The target is a bacterial ABM domain-containing protein.

Target sequence: MECFIFARFHARRGNESAVARALLEVVAPSREEPGCLSIHAFRSTRDPQLFYIHSRWKDEAAFENHAGLPHTVRFVGRVETLIDHPLEVTRAERIG

Starting antibody Fv, numbered sequentially along each chain: VH: EVQLVESGGGLVQPGGSLRLSCAASGFTLSKYRISWVRQAPGKGLEWVASIKGSVGNTDYADSVKGRFTISADTSKNTAYLQMNSLRAEDTAVYYCARDAELSYRLELWGQGTLVTVSS VL: DIQMTQSPSSLSASVGDRVTITCRASQDDEGFVAWYQQKPGKAPKLLIYSNSRLQSGVPSRFSGSGSGTDFTLTISSLQPEDFATYYCQQFYNRRFTFGQGTKVEIK

Folding the sequences together gives this model.
């Protein structure tokens, strides 16, 4: 039912602040979507180049709607210019 | 290997119907968005329709909405384009293509199947 | 909706030439463009995504640039296998939109 998304971003050296800004810029409008239950951005405490988004969605259709929205499309394009590893997005279900 | 293979094209009269198939191999179709893109003879590329695998979210170009239906059968790892009320301007090579989640570019294409709508 | 307009519609060039193709979006959605190559009788092939990122396996003579409404594909030294038609593409409002194409021909 609920859809959980784990996204992982590895910033190219020197782009850490730009990635952080891009994450904050997408999180705010995403949180306002009716189908978004929660969304937060994270930076690794041990690796300053490593960032994450964890989000919860009402269902898979809500996430698919999110994926098509302008703020999401813009964010992905921007962050892809800033990272040195492919963007990794994993869908998950809660097991605990 | 990872590939898409279209089939089902052919000659049909105006007002007729055809169903195109897009068989995926080497990957799980439901993890991707599958799109149909057509190209009329001597013309450019025109996006027609998209489906996100098992979720069933669909989008259509205005030129085909109400006449074409995109669908997927995850058990057969195949997407379909049902084309009804065909018109001469639907004559084209029809490609299926995929994009990964959150990528917005078509990274893998099939070879295409020709649809000719003619009296 | 966004329309993508390419220029020129066609061009003639010689092997070794620097070729530049332009794609203009009808409005600035802060979007990102992909570029495709298509040879006669073949499916399109992705070359560039996110304006400037080179797809795996694509020669480095291909490059992309641009932002806002104006985007450019450049071939730094044209090779015989590069005579083809090139398309730009953007994704906006759940739709893939292609430019009308630019045919690169032998001079």
């Amino acid at each position: 039912m609920e859809c959980f998304i784990f996204a992982r971003f590895h910033a190219r050296r020197g782009n850490e602040s730009a990635v952080a800004r891009a994450l904050l810029e997408v999180v705010a409008p995403s949180r306002e979507e009716p189908g978004c239950l929660s969304i937060h951005a994270f930076r690794s405490t041990r690796d300053p180049q490593l960032f994450y988004i964890h989000s919860r969605w009402k269902d898979e259709a809500a996430f698919e709607n999110h994926a098509g929205l302008p703020h999401t499309v813009r964010f992905v394009g921007r962050v892809e210019t800033l990272i040195d590893h492919p963007l990794e997005v994993t869908r998950a279900e809660r097991i605990g | 290997e990872v590939q898409l293979v279209e089939s089902g094209g052919g000659l049909v009269q105006p007002g007729g119907s055809l169903r195109l198939s897009c068989a995926a191999s080497g990957f799980t179709l439901s993890k991707y968005r599958i799109s149909w893109v057509r190209q009329a003879p001597g013309k450019g590329l025109e996006w027609v329709a998209s489906i996100k695998g098992s979720v069933g979210n669909t989008d259509y170009a205005d030129s085909v909405k109400g006449r074409f239906t995109i669908s997927a059968d995850t058990s057969k790892n195949t997407a379909y384009l049902q084309m009804n009320s065909l018109r001469a301007e639907d004559t084209a090579v029809y490609y299926c293509a995929r994009d990964a989640e959150l990528s917005y570019r078509l990274e893998l294409w099939g070879q295409g199947t020709l649809v000719t709508v003619s009296s | 909706d966004i329309q993508m307009t390419q220029s020129p519609s066609s061009l003639s060039a010689s092997v070794g030439d620097r070729v530049t193709i332009t794609c203009r979006a009808s409005q600035d959605d802060e979007g990102f463009v992909a570029w495709y190559q298509q040879k006669p009788g073949k499916a399109p092939k992705l070359l560039i995504y996110s304006n400037s990122r080179l797809q795996s396996g694509v020669p480095s003579r291909f490059s992309g640039s641009g932002s806002g409404t104006d985007f450019t594909l450049t071939i730094s030294s044209l090779q015989p296998e590069d005579f083809a038609t090139y398309y730009c593409q953007q994704f906006y409002n759940r739709r893939f939109t292609f430019g009308q194409g630019t045919k690169v021909e032998i001079k």

All structures and binding effects described here are predicted by computation, and none has been measured in the laboratory.

## Variant 1: H:Y104 and L:S50

Replacing Y with L at position H:104 (heavy chain, CDR-H3) and S with Y at position L:50 (light chain, CDR-L2) makes predicted binding much weaker. In the parent sequence, H:Y104 hydrogen-bonds to the backbone of target A67 and lies against A67, V73 and V76, while L:S50 hydrogen-bonds to target E80. The variant cannot be placed reliably on the target, so its contacts are unknown, and neither replacement can be blamed alone. The starting design remains the parent sequence.

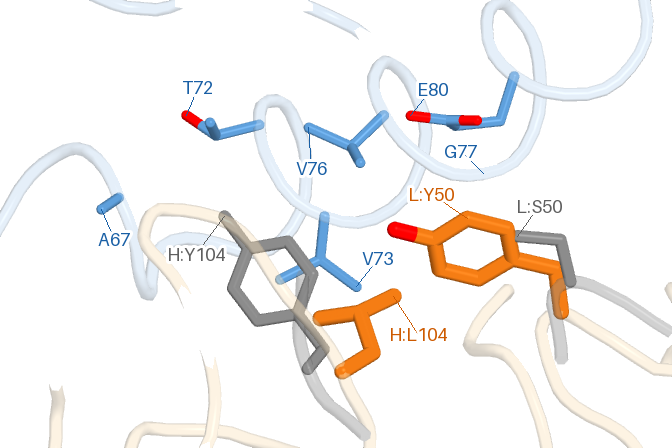
Y to L at H:104 and S to Y at L:50, with old side chains in gray, new ones in orange, and target residues including A67, V73, V76 and E80 in blue. Here and below, any dashes link polar atoms that lie close in one sampled model; the text follows the consensus of the predictions, so the two can differ.

## Variant 2: L:E30 and L:F91

With E to D at position L:30 (CDR-L1) and F to P at position L:91 (CDR-L3), computed binding goes down sharply. Originally, L:E30 forms a salt bridge with target R74 and L:F91 rests against target V73. Aspartate shortens the acid's reach, and proline removes an aromatic ring while constraining the backbone. Either could be responsible, but the modelled complex is too uncertain to tell. Both are discarded.

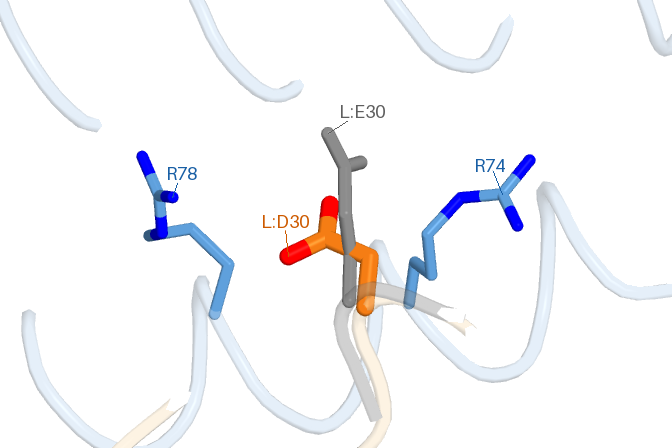
E to D at L:30, with target R74 and R78.

## Variant 3: H:N57

Computed binding goes up with N to S at position H:57 in CDR-H2. The asparagine grazes target A61 and E64, and the smaller serine grazes only E64. Elsewhere, H:K52 is no longer close to the similarly charged target R91. Reduced repulsion may contribute, although the marginal contacts at H:57 explain little themselves. This variant becomes the parent sequence.

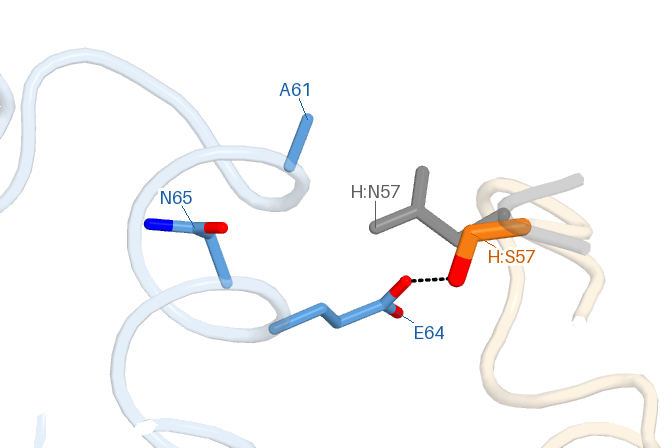
N to S at H:57, with target A61, E64 and N65.

## Variant 4: L:Y92

The replacement Y to M at position L:92 in CDR-L3 makes predicted binding stronger. Tyrosine has no consistent contact with the target, whereas methionine settles against target P70 and V73. Its flexible, nonpolar side chain probably fits this hydrophobic helical surface better than a rigid ring does. L:D29 also gains a backbone hydrogen bond to target R74, while H:Y104 loses its packing against target A67. L:M92 is carried forward.

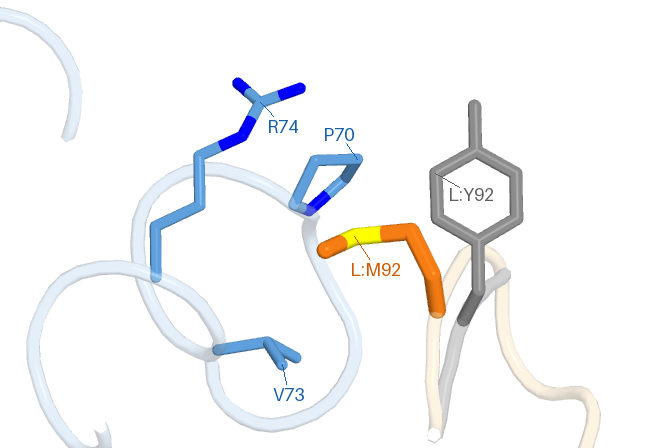
Y to M at L:92, with target P70, V73 and R74.

## Variant 5: L:E30

Predicted binding is weaker with E to L at position L:30. Leucine still lies along target R74 but cannot form the glutamate's salt bridge, which suggests that nonpolar contact alone serves this arginine less well. In addition, H:S54 loses a hydrogen bond to target E60, and H:K52 again approaches target R91. The parent sequence keeps L:E30.

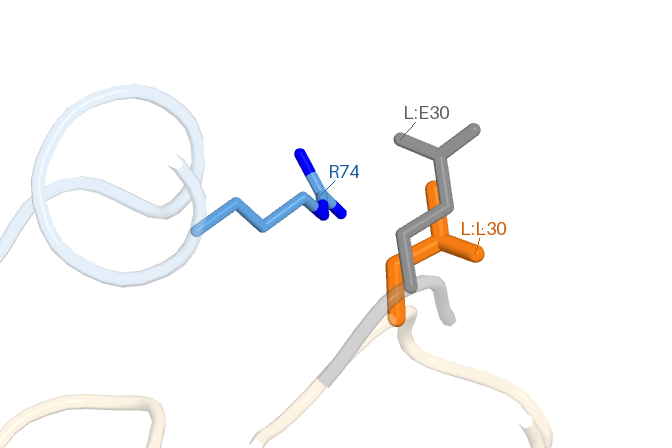
E to L at L:30, beside target R74.

## Variant 6: L:D29 and L:F32

Combining D to G at position L:29 with F to L at position L:32, both in CDR-L1, makes predicted binding far weaker. The backbone hydrogen bond from L:D29 to target R74 disappears, and glycine only brushes target P70. L:F32 covers target R74, G77 and R78, whereas leucine shifts to V73, V76 and G77, and L:M92 loses its contact with V73. A looser loop or the loss of the broad aromatic face could account for the result. Neither replacement is retained.

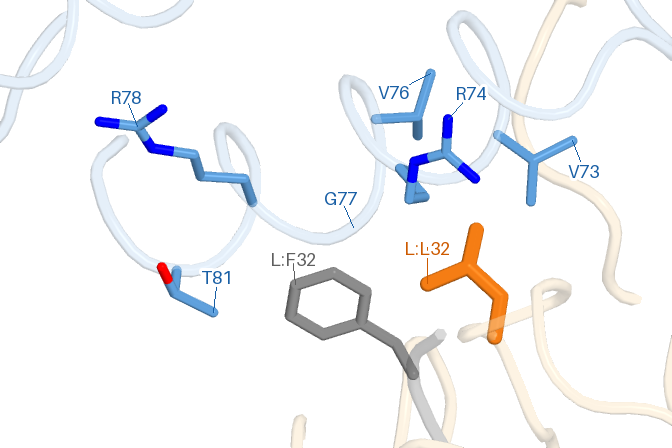
F to L at L:32, with target V73, R74, V76, G77 and R78.

## Variant 7: H:Y104 and L:S52

This variant carries Y to E at position H:104 and S to A at position L:52 (CDR-L2), and computed binding goes down steeply. Glutamate keeps contact with target V73 but loses V76, and it hydrogen-bonds to the backbone of G77 instead of A67. Alanine gives up only a faint contact with target T81. Placing a charge on a nonpolar patch is a plausible cause, although the replacements are not tested separately. The parent sequence stands.

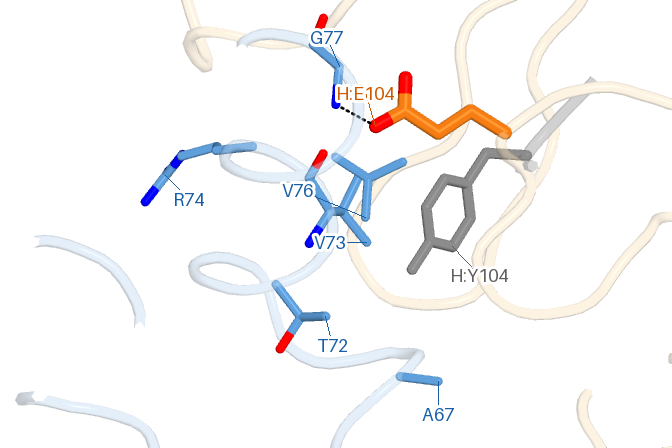
Y to E at H:104, with target A67, V73, V76 and G77.

## Variant 8: H:Y104 and L:E30

Predicted binding is about the same with Y to N at position H:104 and E to Q at position L:30. Asparagine loses the tyrosine's hydrogen bond and only skims target A67 and V73. Glutamine stays against target R74 without a salt bridge. H:K52 gains a salt bridge to target E64, which might compensate, but it also nears R91, and the contacts do not fully explain the outcome. Neither the ring nor the acid appears indispensable in this combination. The variant is not adopted.

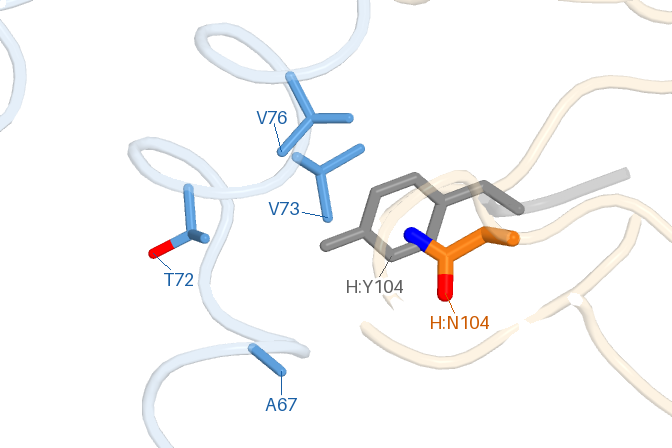
Y to N at H:104, with target A67, T72, V73 and V76.

## Variant 9: L:N93

The replacement N to S at position L:93 in CDR-L3 leaves computed binding essentially unchanged. Both small polar side chains make only glancing contact with target P70, consistent with a peripheral position that contributes little. L:N93 stays.

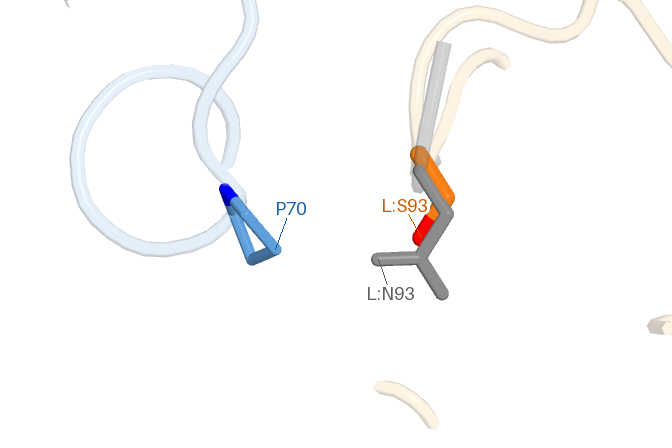
N to S at L:93, near target P70.

## Variant 10: H:D99 and H:S103

With D to P at position H:99 and S to I at position H:103, both in CDR-H3, computed binding goes up. Neither original residue engages the target consistently, nor does the proline, but isoleucine meets target A67. H:K52 gains a salt bridge to target E64, and L:F32 extends its contact to target T81. In exchange, H:E101 loses its contact with target F63 and its salt bridge to R91, and H:L102 leaves A67.

Isoleucine may supply useful hydrophobic surface while proline may shape the loop, but their contributions cannot be separated. Both enter the parent sequence.

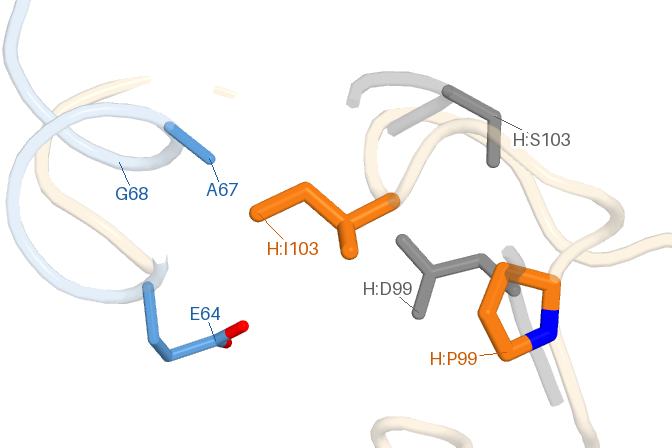
S to I at H:103 and D to P at H:99, with the old binder overlaid on the new pose beside target E64, A67 and G68.

## Variant 11: L:F91

Predicted binding is much weaker after F to L at position L:91. Leucine preserves the contact with target V73, but the heavy chain is affected: H:I103 loses target A67, and H:Y104 loses both its hydrogen bond to the A67 backbone and its contact with V73. The phenylalanine ring therefore seems to support CDR-H3 in a way that a smaller hydrophobic residue cannot. The parent sequence keeps L:F91.

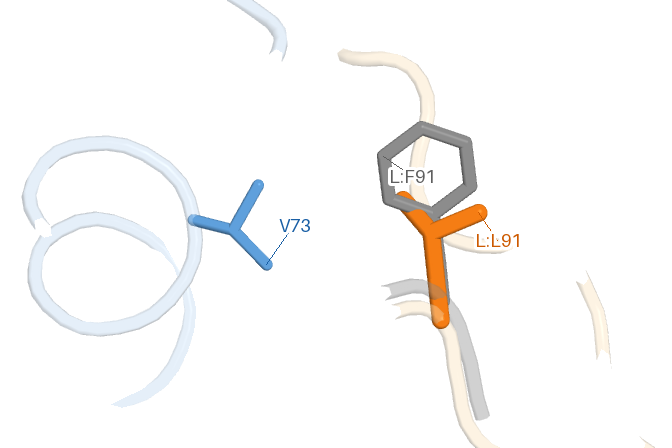
F to L at L:91, beside target V73.

## Variant 12: L:R53

Computed binding goes down with R to Y at position L:53 in CDR-L2. Although the arginine sits near the positive charge of target R12, it also lies against E80 and hydrogen-bonds to the backbones of E80 and I83. Tyrosine instead hydrogen-bonds to R12 and rests on target T81, which L:F32 no longer contacts. The arginine's backbone bonds appear to be worth more than relief from charge repulsion. L:R53 is retained.

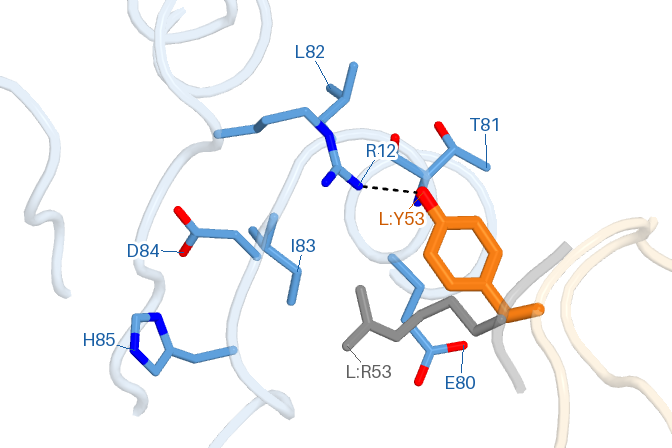
R to Y at L:53, with target R12, E80, T81 and I83.

## Variant 13: L:S52

With S to N at position L:52, predicted binding holds roughly level. Asparagine, like serine, only just reaches target T81, so the larger polar group apparently finds no useful partner. The parent sequence is unchanged.

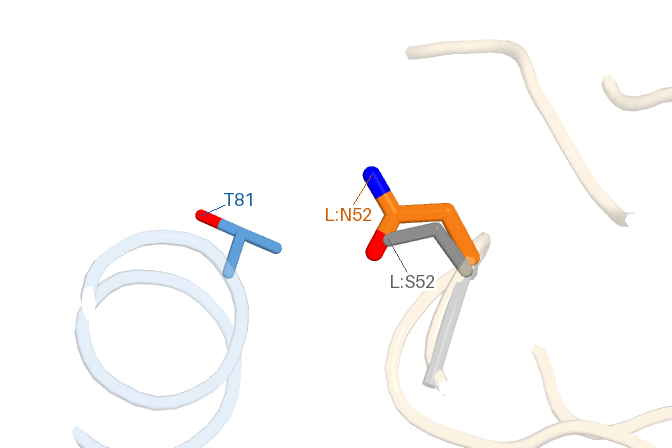
S to N at L:52, near target T81.

## Variant 14: L:M92

The reversion M to Y at position L:92 makes predicted binding far weaker. Methionine's contacts with target P70 and V73 vanish, and tyrosine again finds no stable contact. L:D29 also loses its backbone hydrogen bond to target R74, and L:F32 loses target T81. Together with variant 4, this suggests that methionine both fills a hydrophobic site and helps seat CDR-L1. L:M92 stays.

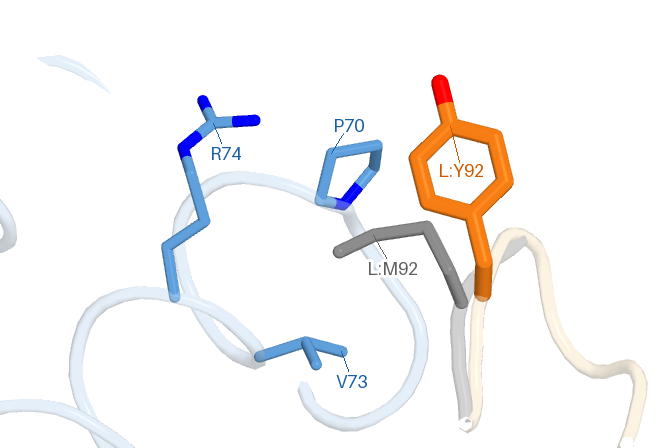
M to Y at L:92, with target P70, V73 and R74.

## Variant 15: L:Y49

Computed binding is little changed by Y to F at position L:49 in the framework. Either ring lies against target E80, so the tyrosine hydroxyl appears dispensable. The replacement is not carried forward.

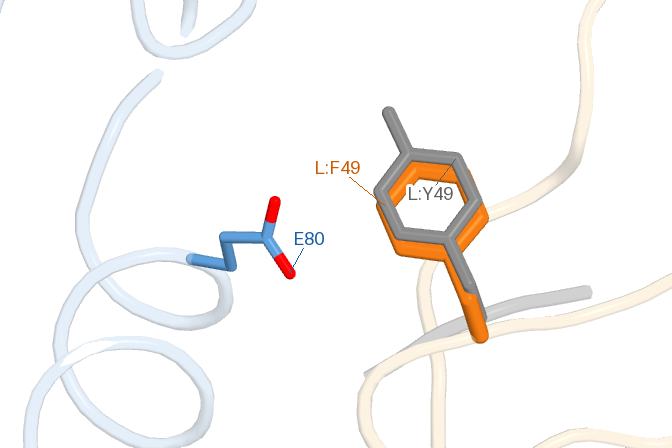
Y to F at L:49, beside target E80.

## Final design

The best design is variant 10, whose predicted binding is much stronger than that of the starting antibody and whose interface is modelled with confidence. It carries N to S at H:57, D to P at H:99, S to I at H:103 and Y to M at L:92.

Final sequence: VH: EVQLVESGGGLVQPGGSLRLSCAASGFTLSKYRISWVRQAPGKGLEWVASIKGSVGSTDYADSVKGRFTISADTSKNTAYLQMNSLRAEDTAVYYCARPAELIYRLELWGQGTLVTVSS VL: DIQMTQSPSSLSASVGDRVTITCRASQDDEGFVAWYQQKPGKAPKLLIYSNSRLQSGVPSRFSGSGSGTDFTLTISSLQPEDFATYYCQQFMNRRFTFGQGTKVEIK

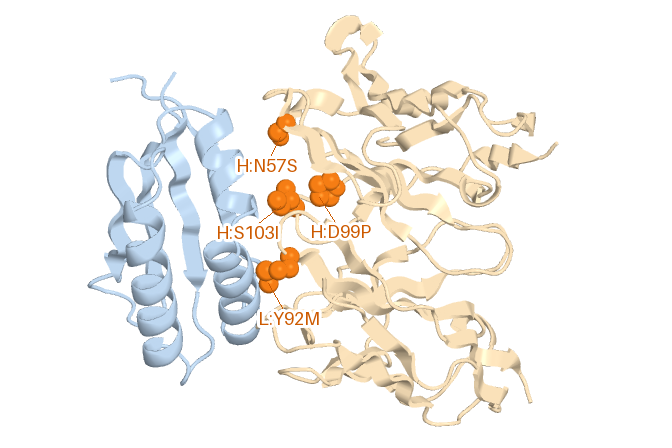
The final complex, with the target in pale blue, the binder in pale orange, and side chains that differ from the start as orange spheres.

## What the target asks of a binder

The predictions favor nonpolar coverage of the target's helical surface around A67, P70, V73 and V76. The clearest preferences are flexible methionine at L:92 and aromatic phenylalanine at L:91. Isoleucine at H:103 is favored together with proline at H:99, as is a small serine at H:57. H:Y104 and L:F32 provide broad contact, although neither is tested alone, and asparagine at H:104 is tolerated alongside L:Q30.

Around this patch, the modelled interface relies on polar partners: L:E30 and L:D29 for target R74, H:R105 and L:S50 for target E80, H:K52 for target E60 and E64, and L:R53 for the target backbone at E80 and I83. Conservative replacements at L:49, L:52 and L:93 make little predicted difference.

The predictions argue against tyrosine at L:92 or L:53 and leucine at L:91 or L:30. With less certainty, because they occur only in paired replacements, they also disfavor glutamate or leucine at H:104, tyrosine at L:50, proline at L:91, glycine at L:29 and leucine at L:32.